The target is a phosphoesterase from Anaerobacillus.

Target sequence: MKVLIISDSHGLQEELFQVFQRHEQEVEIIIHCGDSELPKRSFSAYENLLIVKGNCDYDPEFKDEIQTTISGLNIFLVHGHMHNVKTSAVRLSYQAEELGANLVCFGHTHVAVTFQENGVLYVNPGSFRMPRKRFERSYAIVEYEGKTATVMYYDHLGNEISDLKSSFILV

Starting minibinder: MTAKEIYERFISQLSEDDPNYEKFWDALERPGILDTAEEYVAFMEKFMKENVGEEALEAFMAQ

Co-folded model of the target and the binder:
Amino acid sequence: MKVLIISDSHGLQEELFQVFQRHEQEVEIIIHCGDSELPKRSFSAYENLLIVKGNCDYDPEFKDEIQTTISGLNIFLVHGHMHNVKTSAVRLSYQAEELGANLVCFGHTHVAVTFQENGVLYVNPGSFRMPRKRFERSYAIVEYEGKTATVMYYDHLGNEISDLKSSFILV
Amino acid sequence: MTAKEIYERFISQLSEDDPNYEKFWDALERPGILDTAEEYVAFMEKFMKENVGEEALEAFMAQ
């Protein structure tokens, strides 16, 4: 099964929906980690979308965090601005442990990064509008089969960013 | 050196302790969408001229 993860799109709409349409037949769900700067109604056509509120979002209908289970994978989705993720992942990891999460999707830092800690996979897809530490406007797809998670990153045009690809065992 | 390599070298030298670290990232949020390594290098050059100095930019580019 596959999950698309995108974040920090900061008002982009047409290009964001092009990514959704590009992969909608491929992925089980689309996850947006916040700072869309669009009203929730802009996403009404997307039933397979989970989206959270970031620090730049004003619409009160967005949830601050979401927990879900897909194909046995416990997913925790949060923007990260209330978890101090620019400073460290400690608060985020504490909550992930409490929730029994296998995959944590977050944003806010605009830095594309994947790491595993204490059996939990953490994925930041970077910023779709304003990347930091790299120039690629990016999103990620996690493929989960058996106990293996493979994380692949793509630029806004759908070209793979191959040096960011990684694989992890989730036990 | 390619534009990608120039930009990656700049980013690698911009430590979180540098007073220009947050200035650079804050300034990057203002100019609409940048798509190519060449556009990022052009932005970096403008930032350095305005906030660090032309002599520093020349020294960096000469590396």

All structures and outcomes here were computed rather than measured, with each effect judged by comparing predicted interfaces.

The first variant was Y7H+D35Y, in the binder's first helix and a loop. Neither original residue had assignable contacts, because the starting design could not be placed reliably on the target. The variant ranked lower. Its position was just as uncertain, leaving no structural explanation.

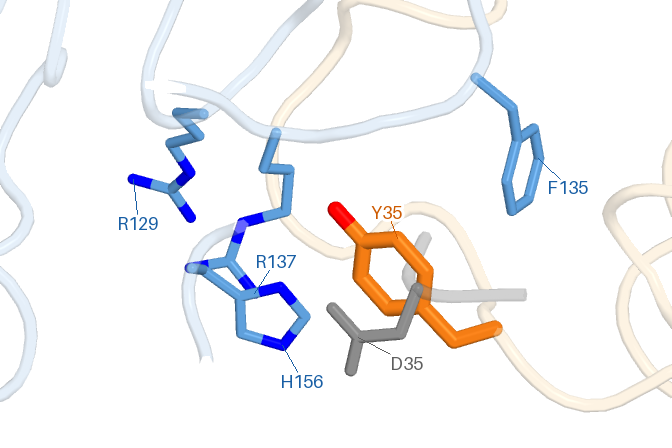
D35Y is shown with target R129, F135, R137 and H156, with the old side chain in gray, the new one in orange and target residues in blue. Throughout, dashed lines are the polar contacts of just the one model drawn; the text goes by what most predictions agree on, which may be fewer bonds.

I11S+I33V shortened two isoleucines of the starting design, in helix 1 and a loop, both without known partners. The pair was predicted to be harmless but no help. The binding mode remained unresolved, and the starting design was kept.

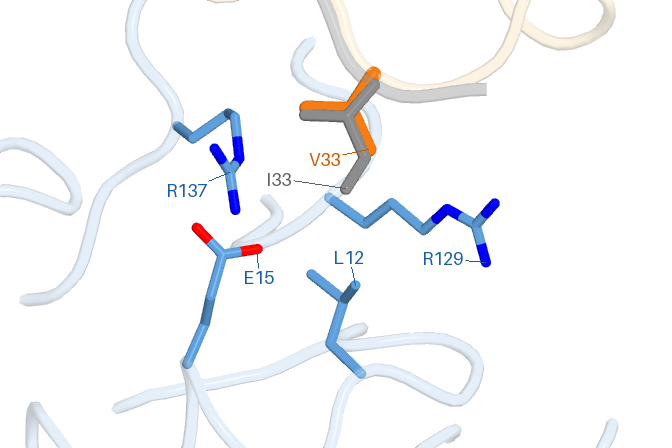
I33V is shown with target L12, E15, R129 and R137.

I11E+E29S added an acid to helix 1 and removed one from helix 2, again at sites with no established contacts. This variant underperformed the starting design in silico, with no dependable pose to suggest why.

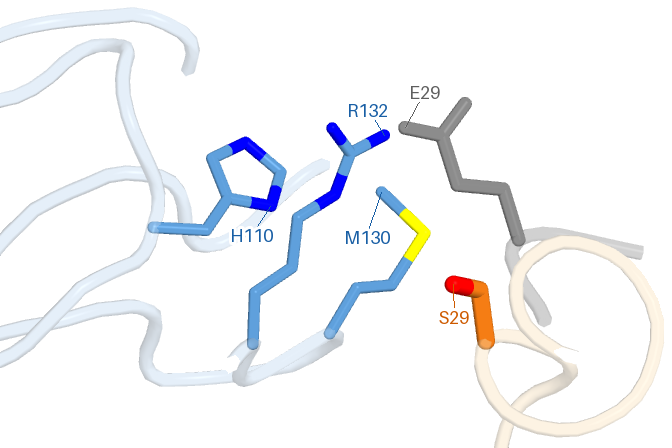
E29S is shown with target H110, M130 and R132.

I33K+Y40I put a positive charge in the loop and removed an aromatic ring from helix 3, where contacts were likewise unknown. Predicted affinity fell. The binder still had no definite placement, and both mutations were dropped.

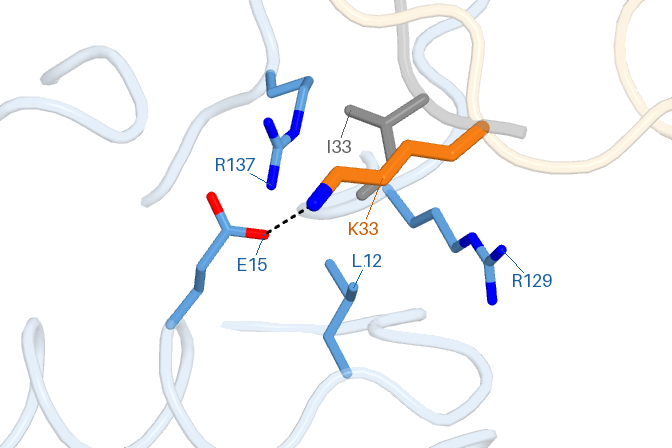
I33K is shown with target L12, E15, R129 and R137.

I11V+W25Y trimmed two bulky residues in helices 1 and 2, neither with a known partner. The modelled interface improved, and this became the best design so far. A credible pose appeared: V11 lay against target K133, while Y25 rested on target R132 and hydrogen-bonded to the K133 backbone. Tyrosine can cover the flat face of an arginine while offering a hydroxyl that tryptophan lacks. That may explain the gain, although V11 could also have contributed.

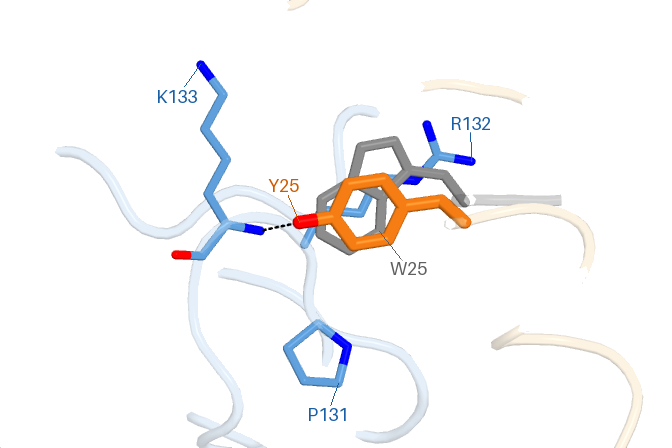
W25Y is shown with target P131, R132 and K133.

Y25W+I33L reversed the mutation beside target R132 and K133 and reshaped the loop isoleucine that touched target R129 and R137. The combination was predicted to be harmful, and the pose became uncertain again. This fit a role for the tyrosine hydroxyl, though leucine's different branching might also have mattered.

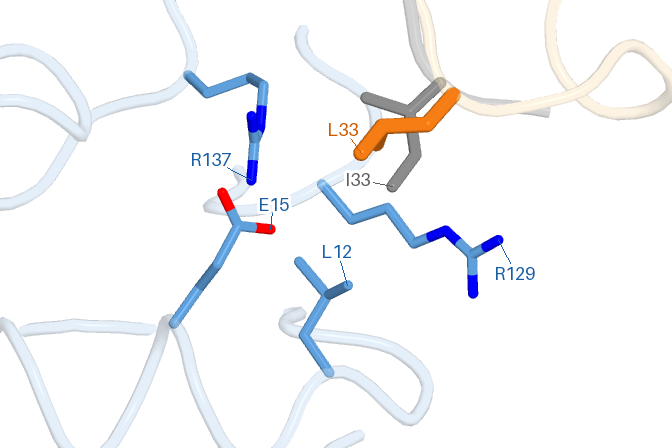
I33L is shown with target L12, E15, R129 and R137.

V11K+E29V replaced the valine against target K133 and the glutamate that touched target M130 and formed a salt bridge with R132. Predicted affinity fell sharply, and no reliable placement survived. Adding a lysine beside a lysine while removing an arginine's acidic partner probably suited this basic loop poorly.

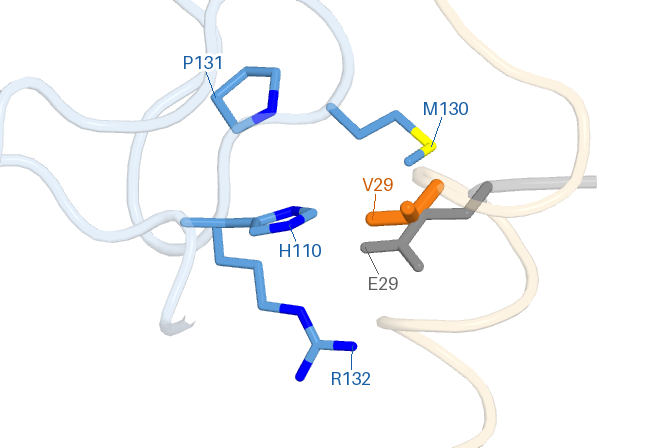
E29V, overlaid on the earlier design's pose, is shown with target H110, M130, P131 and R132.

Y40R+F60L changed the helix 3 tyrosine lying against target F135 and a helix 4 phenylalanine with no consistent target contact. The variant ranked far higher and became the best design so far, carrying V11, Y25, R40 and L60. R40 kept the contact with F135 and added a hydrogen bond to its backbone, while L60 still had no steady partner.

Contacts shifted in helix 1 as well. Binder K4 left the like-charged target R134 and paired with target E136. Binder E8 gave up a salt bridge with R134 to touch F135 and hydrogen-bond to its backbone. Arginine, long enough to lie along a ring and donate a hydrogen bond, was the likelier cause, but an indirect effect of L60 could not be excluded.

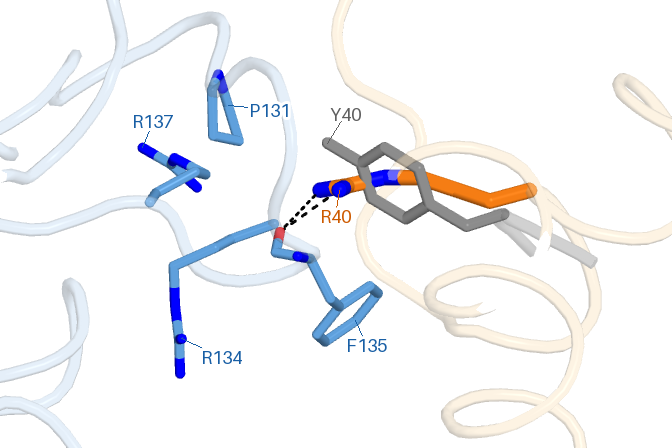
Y40R is shown with target P131, R134, F135 and R137.

E8N+Y25D altered both that glutamate, which bonded to target F135 but sat near the like-charged E136, and the tyrosine against target R132 and K133. The modelled interface deteriorated badly, leaving the binder without a trustworthy position. Aspartate's charge might seem suited to a basic loop, but it lacks tyrosine's reach and flat surface. The share due to N8 could not be told from this pair.

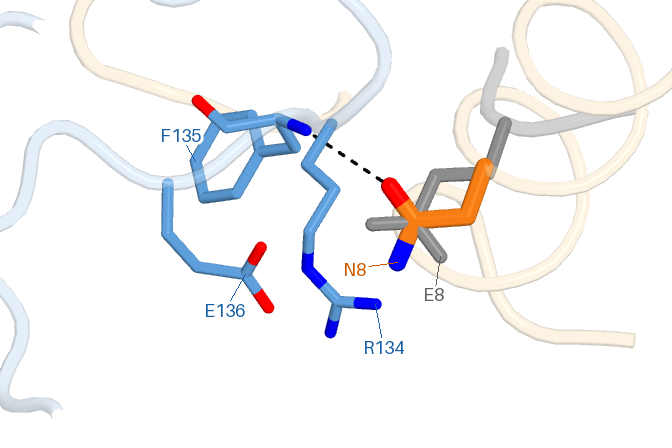
E8N is shown with target R134, F135 and E136.

Y25W+R40E replaced the residues that hydrogen-bonded to the backbones of target K133 and F135, respectively. The variant underperformed by a wide margin in silico and could not be docked with confidence. Tryptophan has no hydroxyl and glutamate cannot donate a hydrogen bond as arginine does, so both links were plausibly lost.

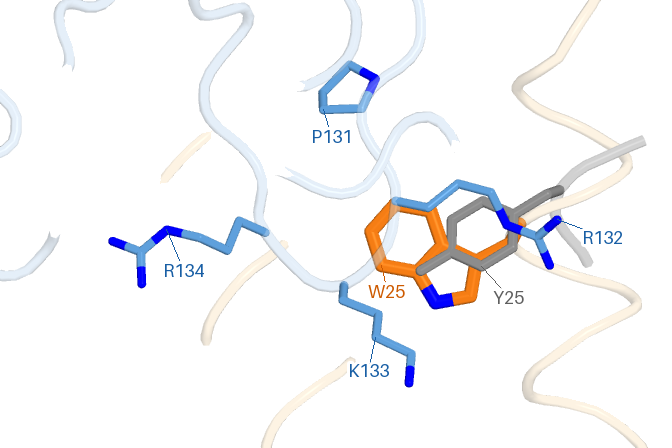
Y25W is shown with target P131, R132, K133 and R134.

Y7M+E22D removed the helix 1 ring against target F135 and shortened the helix 2 acid paired with target R132. Predicted affinity dropped steeply, and the pose was no longer well defined. Although both mutations look conservative, methionine may cover F135 less well, and aspartate may fall short of R132.

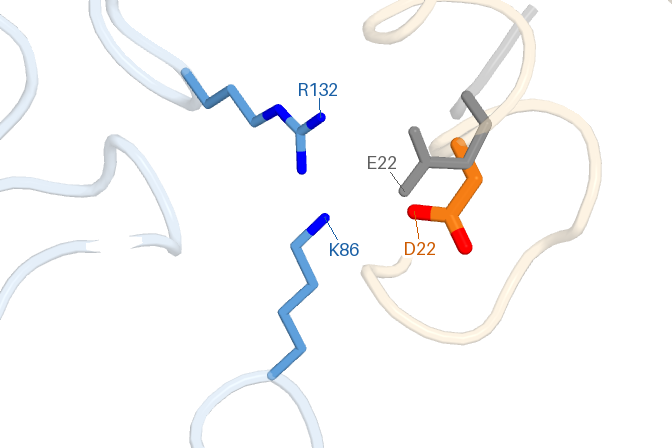
E22D is shown with target K86 and R132.

K4I+R40Y changed two residues touching target F135: the lysine that also paired with target E136, and the arginine bonded to the F135 backbone. The pair was predicted to be very harmful. I4 and Y40 both still touched F135, but the salt bridge and hydrogen bond vanished, as did binder E8's contacts with F135. Nonpolar contact alone apparently could not replace these polar links.

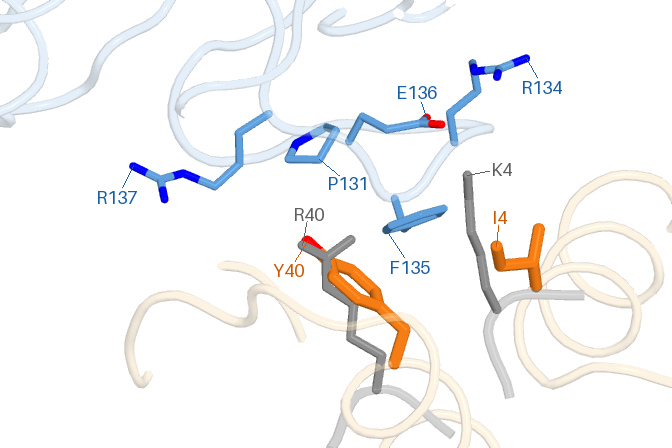
K4I and R40Y are shown with target P131, R134, F135, E136 and R137.

Y21D+R40Y replaced the same arginine at target F135, along with a helix 2 tyrosine lying against target R132 and K133. This variant ranked far lower. D21 only grazed R132, and Y40 touched F135 without the backbone bond. Binder E16 lost its packing against K133, binder K4 approached the like-charged target R134, and binder E8 again let go of F135. That recurring loss suggested that R40 helped hold helix 1 in place.

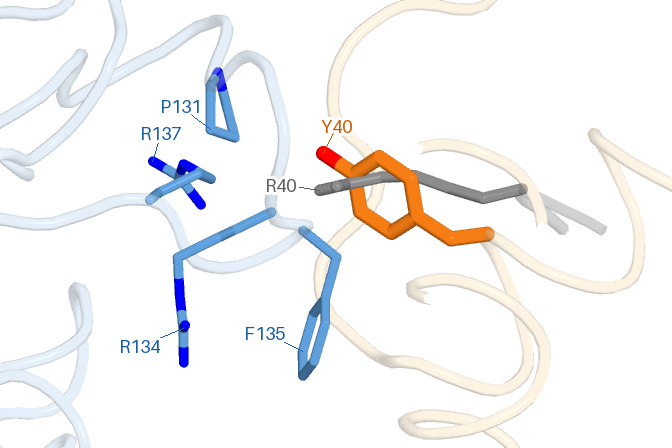
R40Y is shown with target P131, R134, F135 and R137.

E8W+D35L put hydrophobic residues in place of the acid bonded to target F135 and the loop acid paired with target R137. The modelled interface deteriorated greatly. W8 lay against target K133 and R134, while L35 merely brushed F135. Binder D26 gained a salt bridge with target R132, and binder G32 and L34 met target R129. However, binder K4 lost its bridge to E136, Y7 left F135 and Y21 left R132. The binder seemed to have shifted into a poorer fit, perhaps to accommodate the large ring.

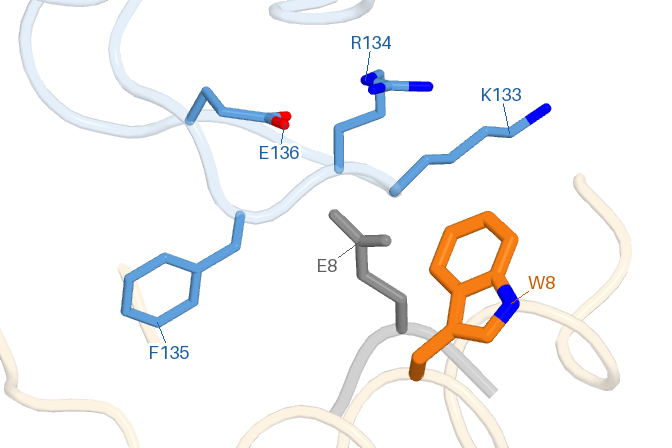
E8W is shown with target K133, R134, F135 and E136.

E16K+R40E reversed two charges, at the loop glutamate paired with target K133 and the arginine against target F135. Predicted affinity fell heavily, and the placement became unreliable. The binder's net charge was unchanged, suggesting that the location of each charge mattered: K16 would face another lysine, and E40 could not mimic arginine's hydrogen bond.

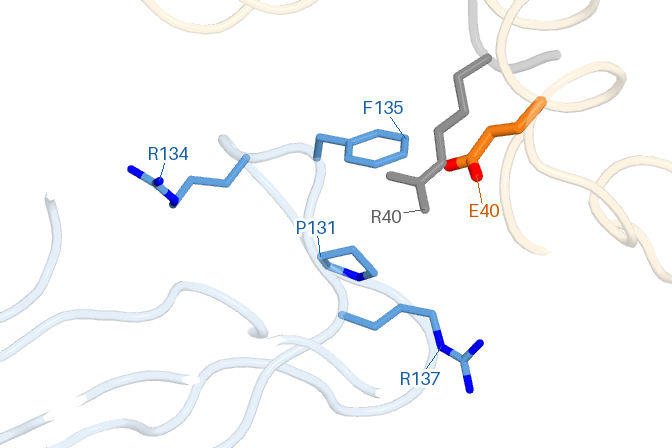
R40E, overlaid on the earlier design's pose, is shown with target P131, R134, F135 and R137.

Y21I+Y25A removed both helix 2 rings that contacted target R132 and K133. The result ranked far below the best design so far, with no clear binding mode. The smaller aliphatic side chains probably covered too little of these long basic residues, and alanine could not supply Y25's hydrogen bond.

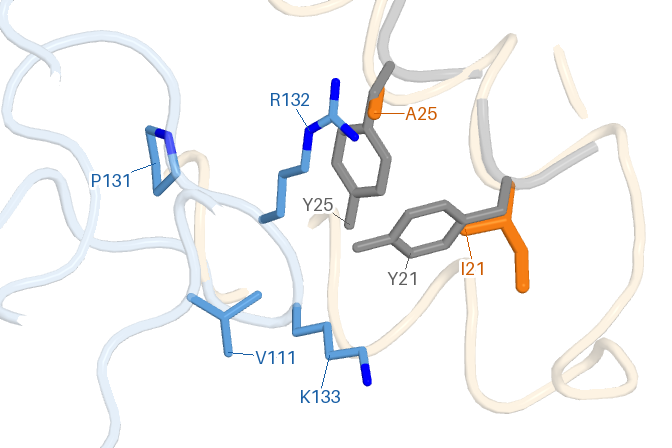
Y21I and Y25A, overlaid on the earlier design's pose, are shown with target V111, P131, R132 and K133.

E8D+R40S shortened two side chains that hydrogen-bonded to the target F135 backbone. These mutations were predicted to be severely harmful, and the model could no longer settle on a pose. Serine probably lacked arginine's reach, while aspartate would have kept a negative charge near target E136.

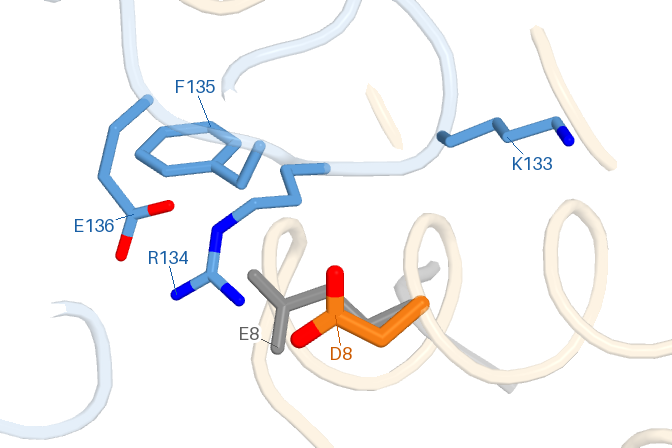
E8D is shown with target K133, R134, F135 and E136.

E8N+A37P changed the glutamate bonded to target F135 near E136, and an alanine at the start of helix 3 that also touched F135. The variant outperformed the best design so far in silico and replaced it. N8 kept the backbone hydrogen bond without a like charge beside E136, and P37 kept the contact with F135. Binder K4 now also lay against target E136, and binder V11 reached target R134. Relief of repulsion and a proline-stiffened helix start were both plausible causes. N8's compatibility here also suggested that Y25D had been the main liability in E8N+Y25D.

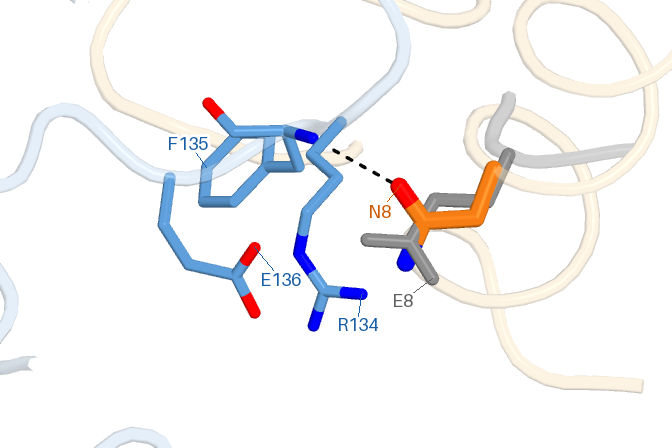
E8N is shown with target R134, F135 and E136.

This last variant was the best overall. It carried E8N+I11V+W25Y+A37P+Y40R+F60L, ranked far higher than the starting design and had a confidently predicted interface.

Final minibinder: MTAKEIYNRFVSQLSEDDPNYEKFYDALERPGILDTPEERVAFMEKFMKENVGEEALEALMAQ

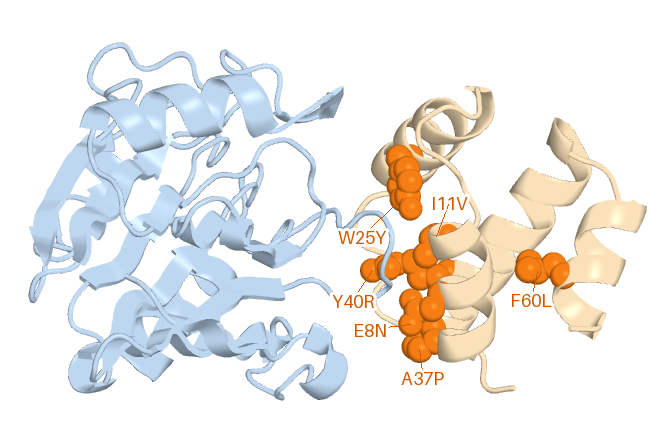
The whole final complex is shown with the target in pale blue, the binder in pale orange and side chains that differ from the start as orange spheres.

The predictions favor a binder that grips the target loop from R129 to R137 by both side chains and backbone. Around target F135, they favor an aromatic ring at binder position 7, a compact residue such as P37, and backbone hydrogen bonds from a long R40 and a neutral N8. Target E136 is matched by a positive K4. Target R132 is best covered by tyrosines at 21 and 25, with Y25 also bonding to the K133 backbone and a small hydrophobic V11 against K133 and R134. Binder acids E16, E22 and D35 pair with target K133, R132 and R137, respectively, while binder E29 meets target M130 and binder I33 lies against target L12, R129 and R137.

Because mutations came in pairs, these individual preferences remain inferences. The predictions weigh against lysines facing K133, an acid or bulky ring at position 8, loss of the arginine at 40 or the helix 2 tyrosines, and trading salt bridges or backbone hydrogen bonds for nonpolar contact alone.